A nanobody against PaRep2b, mutant by mutant

The starting design was a nanobody (VHH) modelled against the PaRep2b protein from Thermoproteaceae, possibly a single domain of it. Its CDR2, CDR3 and some framework residues lay along the target's strands and reached a helix near the C-terminus. All structures and outcomes here came from computational prediction, and none was checked by experiment.

Target sequence: MGGREHVVKVIDGSAEFDVGRGGKILLRIKITAEVDGVRSEYEITFGRYGRINAALGFAYASANAPGGREADAKRFSALVKSLTGEEPRVYRINNSRIMMECGRKHLDGFKRYAELADTIAKWLEETGR

Starting nanobody: QVQLVESGGGLVQAGGSLRLSCAASGRTSSLALMAWFRRAPGKEREFVAAIFVRFGKTYYTDSVKGRFTISRDHAKNTVSLQMNSLRPEDTAVYYCAALSRGSADSEDGYSWGQGTRVTVSA

Numbering is sequential along each chain, with no antibody scheme. Nanobody F37, E46 and F47 covered target V19 to G23, while nanobody F52, F55, Y59 and L99 gathered around target F17 and I25. Nanobody R54, R101 and D105 formed salt bridges with target E125, E126 and K24, respectively. Each mutant was made from the best nanobody so far, called the parent sequence.

The first mutant combined A32→I, F52→W, R54→L and A104→L. F52 had rested on target F17 and I25, R54 had paired with target E125, and both alanines were peripheral. Predicted binding was greatly reduced, and no reliable complex emerged. Crowding by tryptophan or loss of the salt bridge could have been responsible.

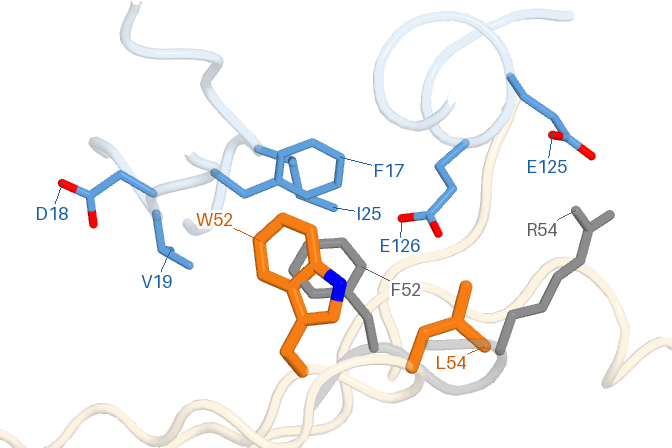
F52→W and R54→L, with old side chains in gray, new ones in orange, and target residues including F17, I25 and E125 in blue. The close-ups each come from a single predicted structure, whose polar contacts are dashed; the text goes by what most predictions agree on, which may be fewer bonds.

F52→G removed only the CDR2 side chain lying against target F17 and I25. This was computed to be very unfavorable, leaving the nanobody's placement uncertain. Glycine probably left that hydrophobic surface uncovered and loosened the loop.

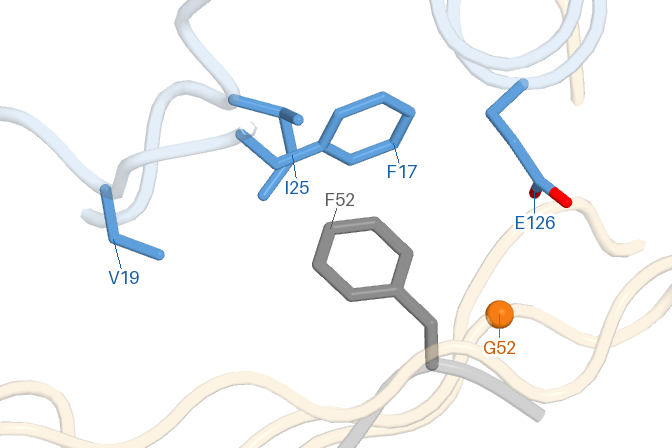
F52→G beside target F17, V19 and I25.

Next came Y59→I, R101→Y, G102→A and D105→L. Y59 had hydrogen-bonded to the backbone of target F17, R101 and D105 had held salt bridges, and G102 had grazed target G128 and R129. Predicted binding was reduced. There was no trustworthy structure to inspect, though giving up several polar interactions was a plausible cost.

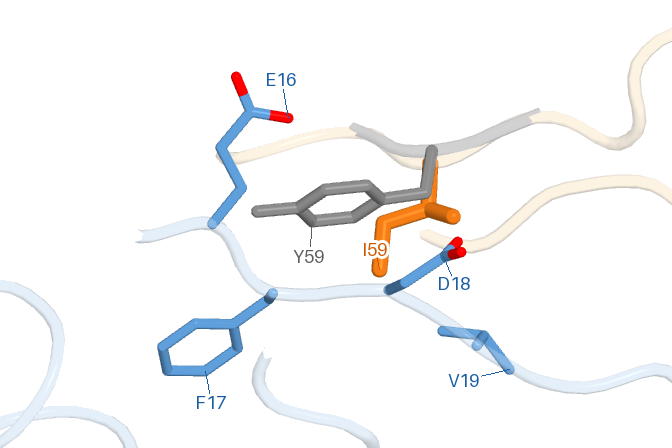
Y59→I overlaid on the parent's pose, near target E16 to V19.

A104→R lengthened a CDR3 residue that had only brushed target R129. Predicted binding improved, and this became the parent sequence. The arginine lay against target R51 and hydrogen-bonded to the backbone of target G50 and R51, while nanobody G102 gained a backbone hydrogen bond with target E126. A longer, polar side chain apparently engaged a loop that alanine could not.

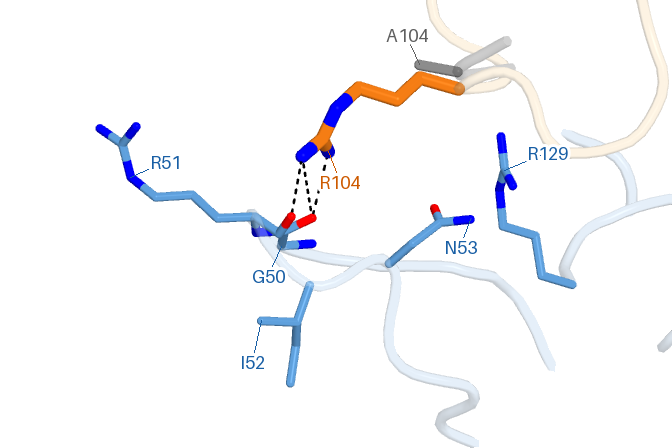
A104→R with target G50, R51, N53 and R129.

F52→L, F55→Y, D105→N and S106→G were then tried together. Both phenylalanines had touched target F17, with F52 also reaching target V19 and I25. D105 had paired with target K24, and S106 had no lasting partner. The set was computed to be favorable, and all four mutations joined the parent sequence.

L52 stayed on target F17, Y55 leaned on the helix at target K122 and E126, and nanobody L33 and A50 now covered target V19. N105 gave up the salt bridge but hydrogen-bonded with target K24 and I25 and contacted target R48, while G106 skimmed target G22 and K24. Some framework contacts with target R21 and G23 disappeared. The loops may have settled into a better fit, but no single mutation could be credited.

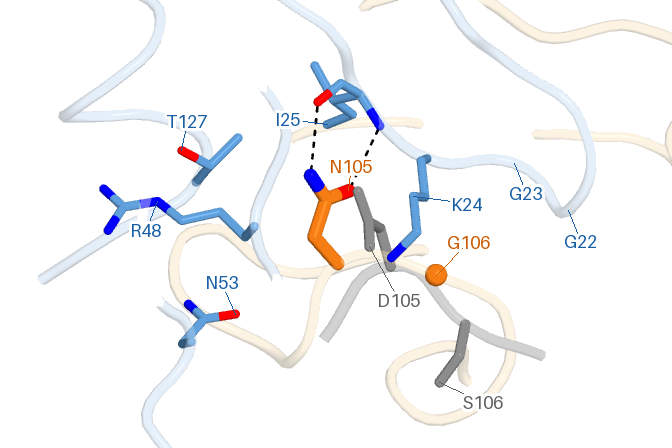
D105→N and S106→G among target G22, K24, I25 and R48.

Another mutant carried Y55→E, K57→Q, R101→T and N105→E. Y55 and R101 had lain against target E126, K57 had formed a salt bridge with target E16, and N105 had held target K24 and I25. Predicted binding was sharply reduced, with no dependable pose. A glutamate facing the acidic helix, along with two lost positive charges, probably suited this surface poorly.

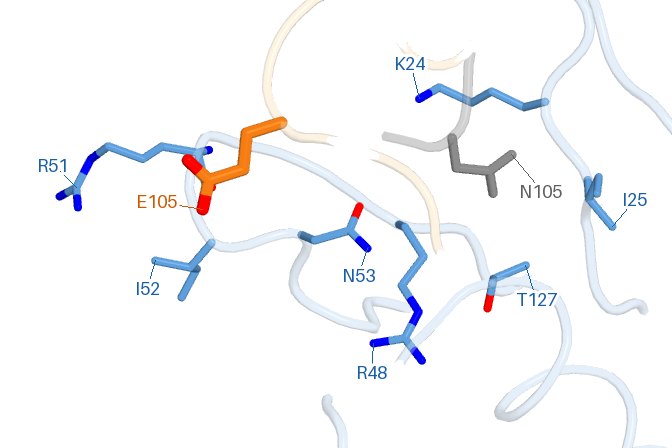
N105→E overlaid on the parent's pose, near target K24, I25 and R48.

A32→V, L99→N, G102→K and E107→Y followed. L99 had covered target I25, G102 had bonded to the backbone of target E126, and the other two made only glancing contacts. The combination was computed to be strongly unfavorable. V32 and Y107 gained packing, but N99 lost hold of target I25, K102 lacked the backbone bond, and nanobody R104 sat near the like charge of target R129. These costs seemed to outweigh the gains.

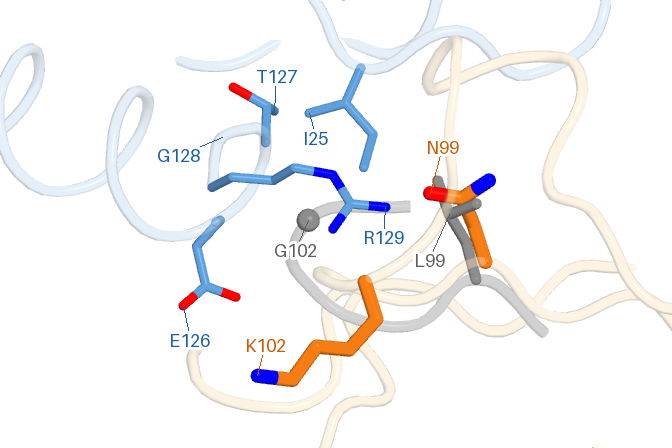
G102→K and L99→N with target I25 and E126 to R129.

Y59→N replaced a CDR2 tyrosine that had stretched along target F17, D18 and V19. Predicted binding was reduced. Asparagine touched only target V19, bonding to its backbone, and nanobody L33 and F47 both lost that valine. The shorter side chain probably could not keep the nanobody seated the same way along the strand.

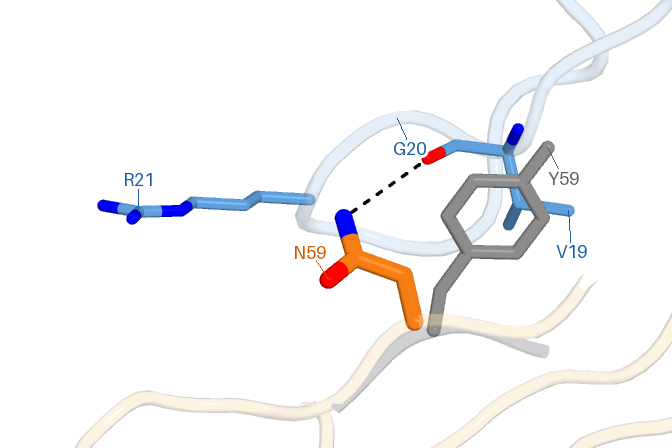
Y59→N near target V19, G20 and R21, with the parent overlaid on the new pose.

Y55→F, K57→R, N105→D and G106→S altered residues that had met, in order, the target's helix, its E16, its K24, I25 and R48, and, lightly, its G22 and K24. The result was a large reduction in predicted binding. R57 formed salt bridges with target E16 and D18, and D105 with target K24, yet the contact with target R48 vanished and nanobody F47 and A50 left target V19. Extra salt bridges apparently did not make up for the altered packing.

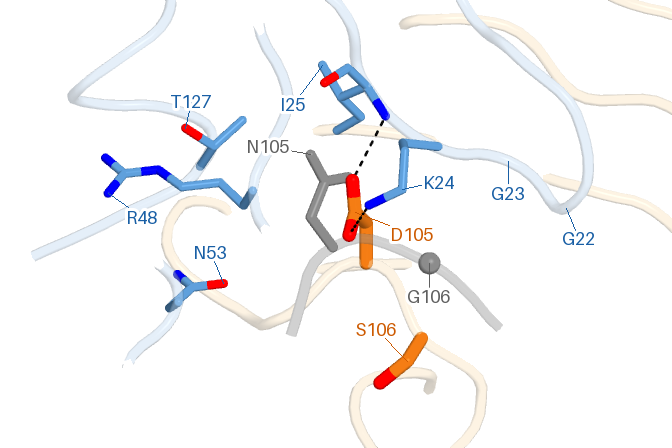
N105→D and G106→S among target G22, K24, I25 and R48.

R54→G, R101→P, N105→G and Y110→F came as a group. The arginines had engaged the target's helix, while N105 and Y110 had hydrogen-bonded to the backbone of target I25 and G23. This was computed to be highly unfavorable and gave no credible complex. Anchors on both helix and strand had been removed, and proline may also have distorted CDR3.

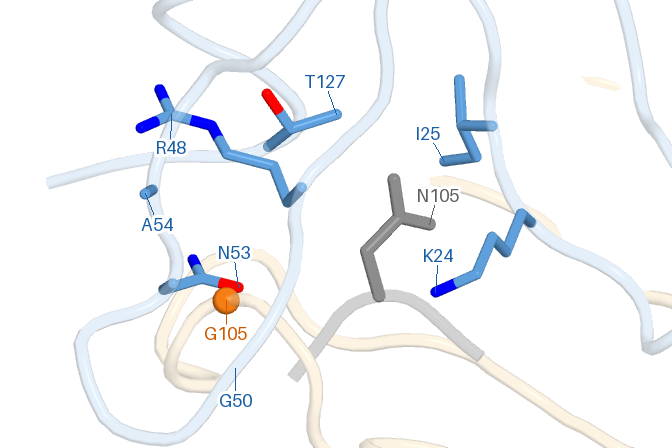
N105→G overlaid on the parent's pose, near target K24, I25 and R48.

R54→V changed just the arginine that bridged target E125 and E126. Predicted binding was greatly reduced. Valine found no stable partner, and nanobody L33 and F47 shifted from target V19 toward target G23. The long, positive side chain likely tethered CDR2 to the acidic helix and helped orient the whole nanobody.

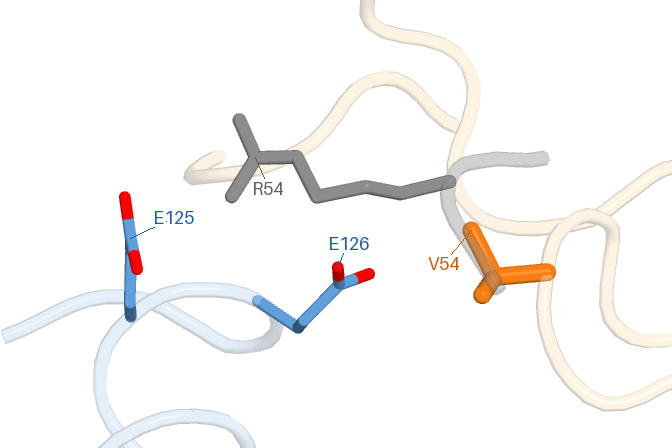
R54→V opposite target E125 and E126.

R104→N exchanged an arginine that, in this parent sequence, only skimmed target G50, R51 and N53. Predicted binding was essentially unchanged, and R104 was kept. Asparagine hydrogen-bonded to the backbone of target G50, suggesting that a polar group could serve here without a positive charge.

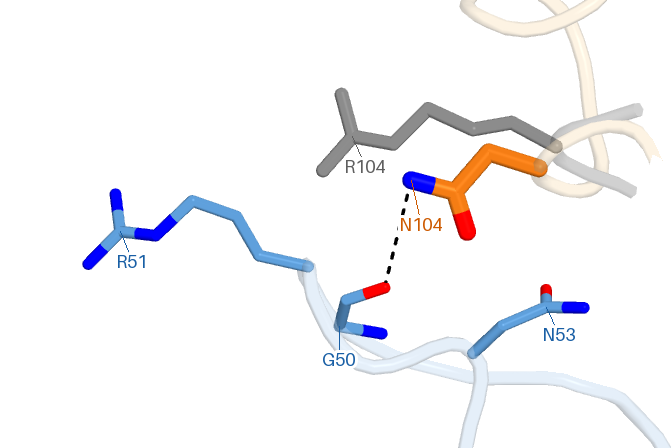
R104→N beside target G50, R51 and N53.

L52→F, Y55→F, L99→Y and R104→A involved residues facing the target's F17, helix, I25 and G50 loop, respectively. Together they were computed to be unfavorable. F52 touched more of the target and Y99 kept target I25, but F55 left the helix, nanobody L33 and A50 lost target V19, and nanobody K57 lost its salt bridge. Added bulk or the missing hydroxyl at position 55 may have shifted the fit.

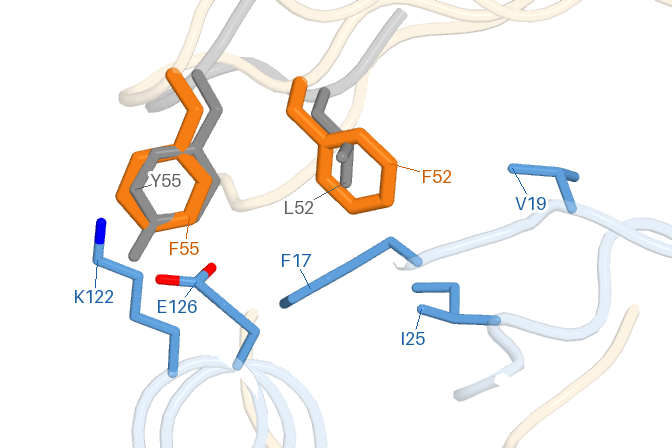
Y55→F and L52→F with target F17, V19, I25, K122 and E126.

A further mutant contained L52→F, L99→R, R101→Y and N105→D. The leucines had covered target F17 and I25, R101 had touched target E126, and N105 had bonded to target K24 and I25. Predicted binding was much reduced, and the pose was unresolved. Placing a charge against hydrophobic target I25 was one possible cause.

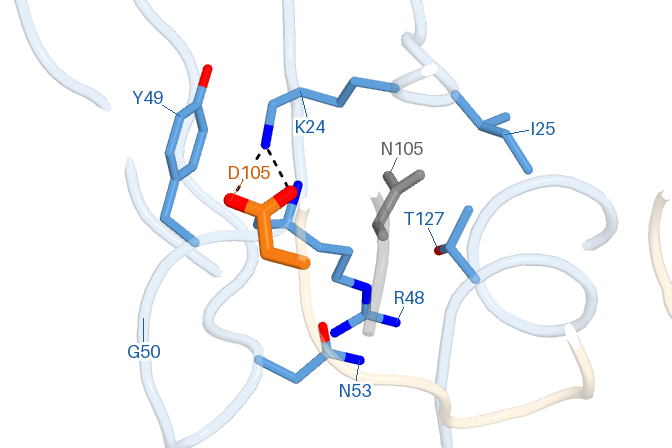
N105→D near target K24, I25 and R48.

Y55→F, Y59→N, S103→T and G106→D changed the tyrosines on the target's helix and F17 strand, plus two lightly engaged CDR3 residues. The computed effect was very unfavorable. F55 moved to target F17, N59 held only target V19, T103 stayed marginal and D106 had no steady contact. The drop exceeded that of Y59→N alone, so the other mutations probably added to it.

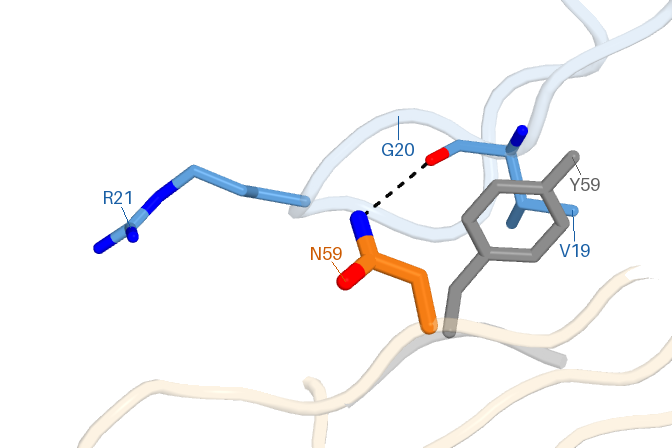
Y59→N beside target V19 to R21, with the parent overlaid on the new pose.

In the mutant with Y55→R, Y59→A, E107→D and Y110→T, the outgoing tyrosines had lain on the target's helix, F17 strand and G23, while E107 had grazed target G22. Predicted binding was severely reduced. No convincing placement was found, plausibly because three aromatic surfaces and their hydrogen bonds went at once.

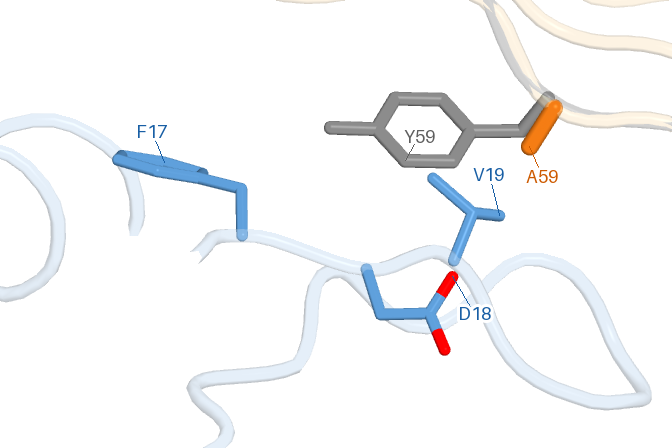
Y59→A overlaid on the parent's pose, along target F17, D18 and V19.

A32→K, G102→H, S103→L and G106→D enlarged four small residues. G102 had bonded to the backbone of target E126, and the others had sat at the edge of contact. This was computed to be strongly unfavorable. Without a reliable structure, contacts could not explain it, although the glycines may have allowed CDR3 shapes that larger residues resist.

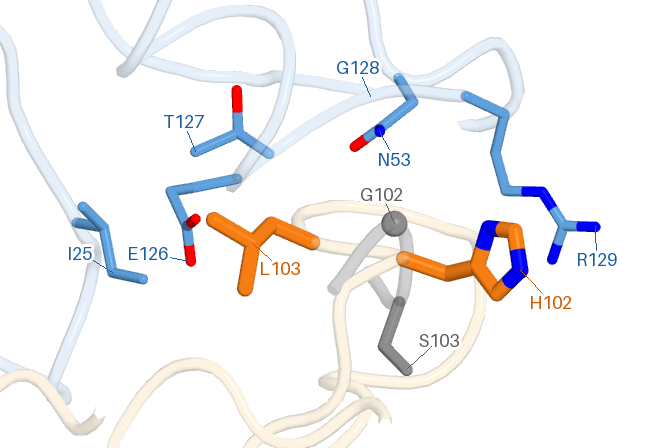
G102→H and S103→L overlaid on the parent's pose, near target N53 and E126 to R129.

Y59→R put a long, charged side chain in place of the ring spanning target F17 to V19. Predicted binding was reduced. Arginine lay along target V19 to R21 and bonded to that valine's backbone, but it lost target F17 and approached the positive charges of target R21 and R28. Since asparagine also lost target F17, the missing tyrosine contacts were the likely common cause.

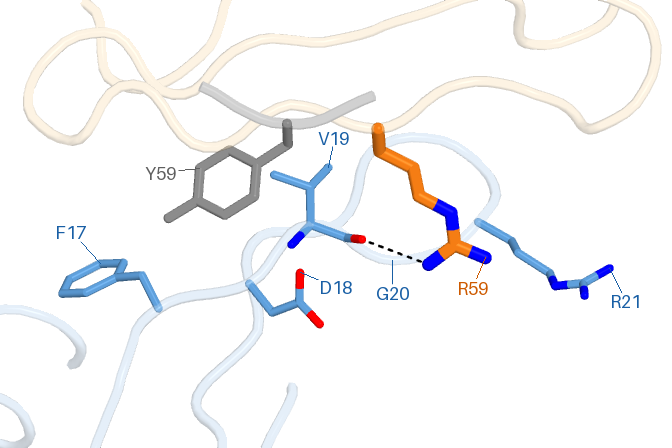
Y59→R alongside target F17 to R21.

The best design overall carried F52→L, F55→Y, A104→R, D105→N and S106→G. Its interface was modelled with confidence, and its predicted binding was greatly improved over the start.

Final nanobody: QVQLVESGGGLVQAGGSLRLSCAASGRTSSLALMAWFRRAPGKEREFVAAILVRYGKTYYTDSVKGRFTISRDHAKNTVSLQMNSLRPEDTAVYYCAALSRGSRNGEDGYSWGQGTRVTVSA

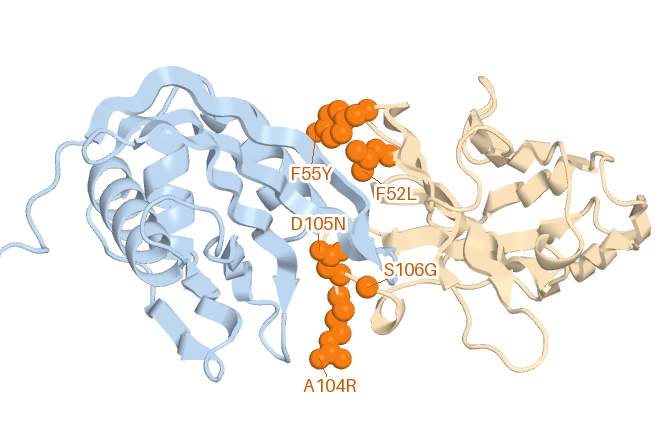
The final complex, with the target in pale blue, the nanobody in pale orange and side chains that differ from the start as orange spheres.

The predictions favored a binder that held the target's strands and acidic helix together. Single mutations gave the clearest support for arginine at nanobody position 54 against target E125 and E126, tyrosine at 59 along target F17 to V19, a hydrophobic side chain at 52 over target F17, and a hydrogen-bond donor, arginine or asparagine, at 104 near target G50. Grouped mutations pointed less firmly to nanobody leucines at 52 and 99, tyrosines at 55 and 110, neutral asparagine at 105 against target K24 and I25, and glycines at 102 and 106. The predictions disfavored stripping the side chain from 52 or replacing R54 or Y59, as well as combinations that put polar residues at 99, an acid facing the helix, or bulk at the small CDR3 positions.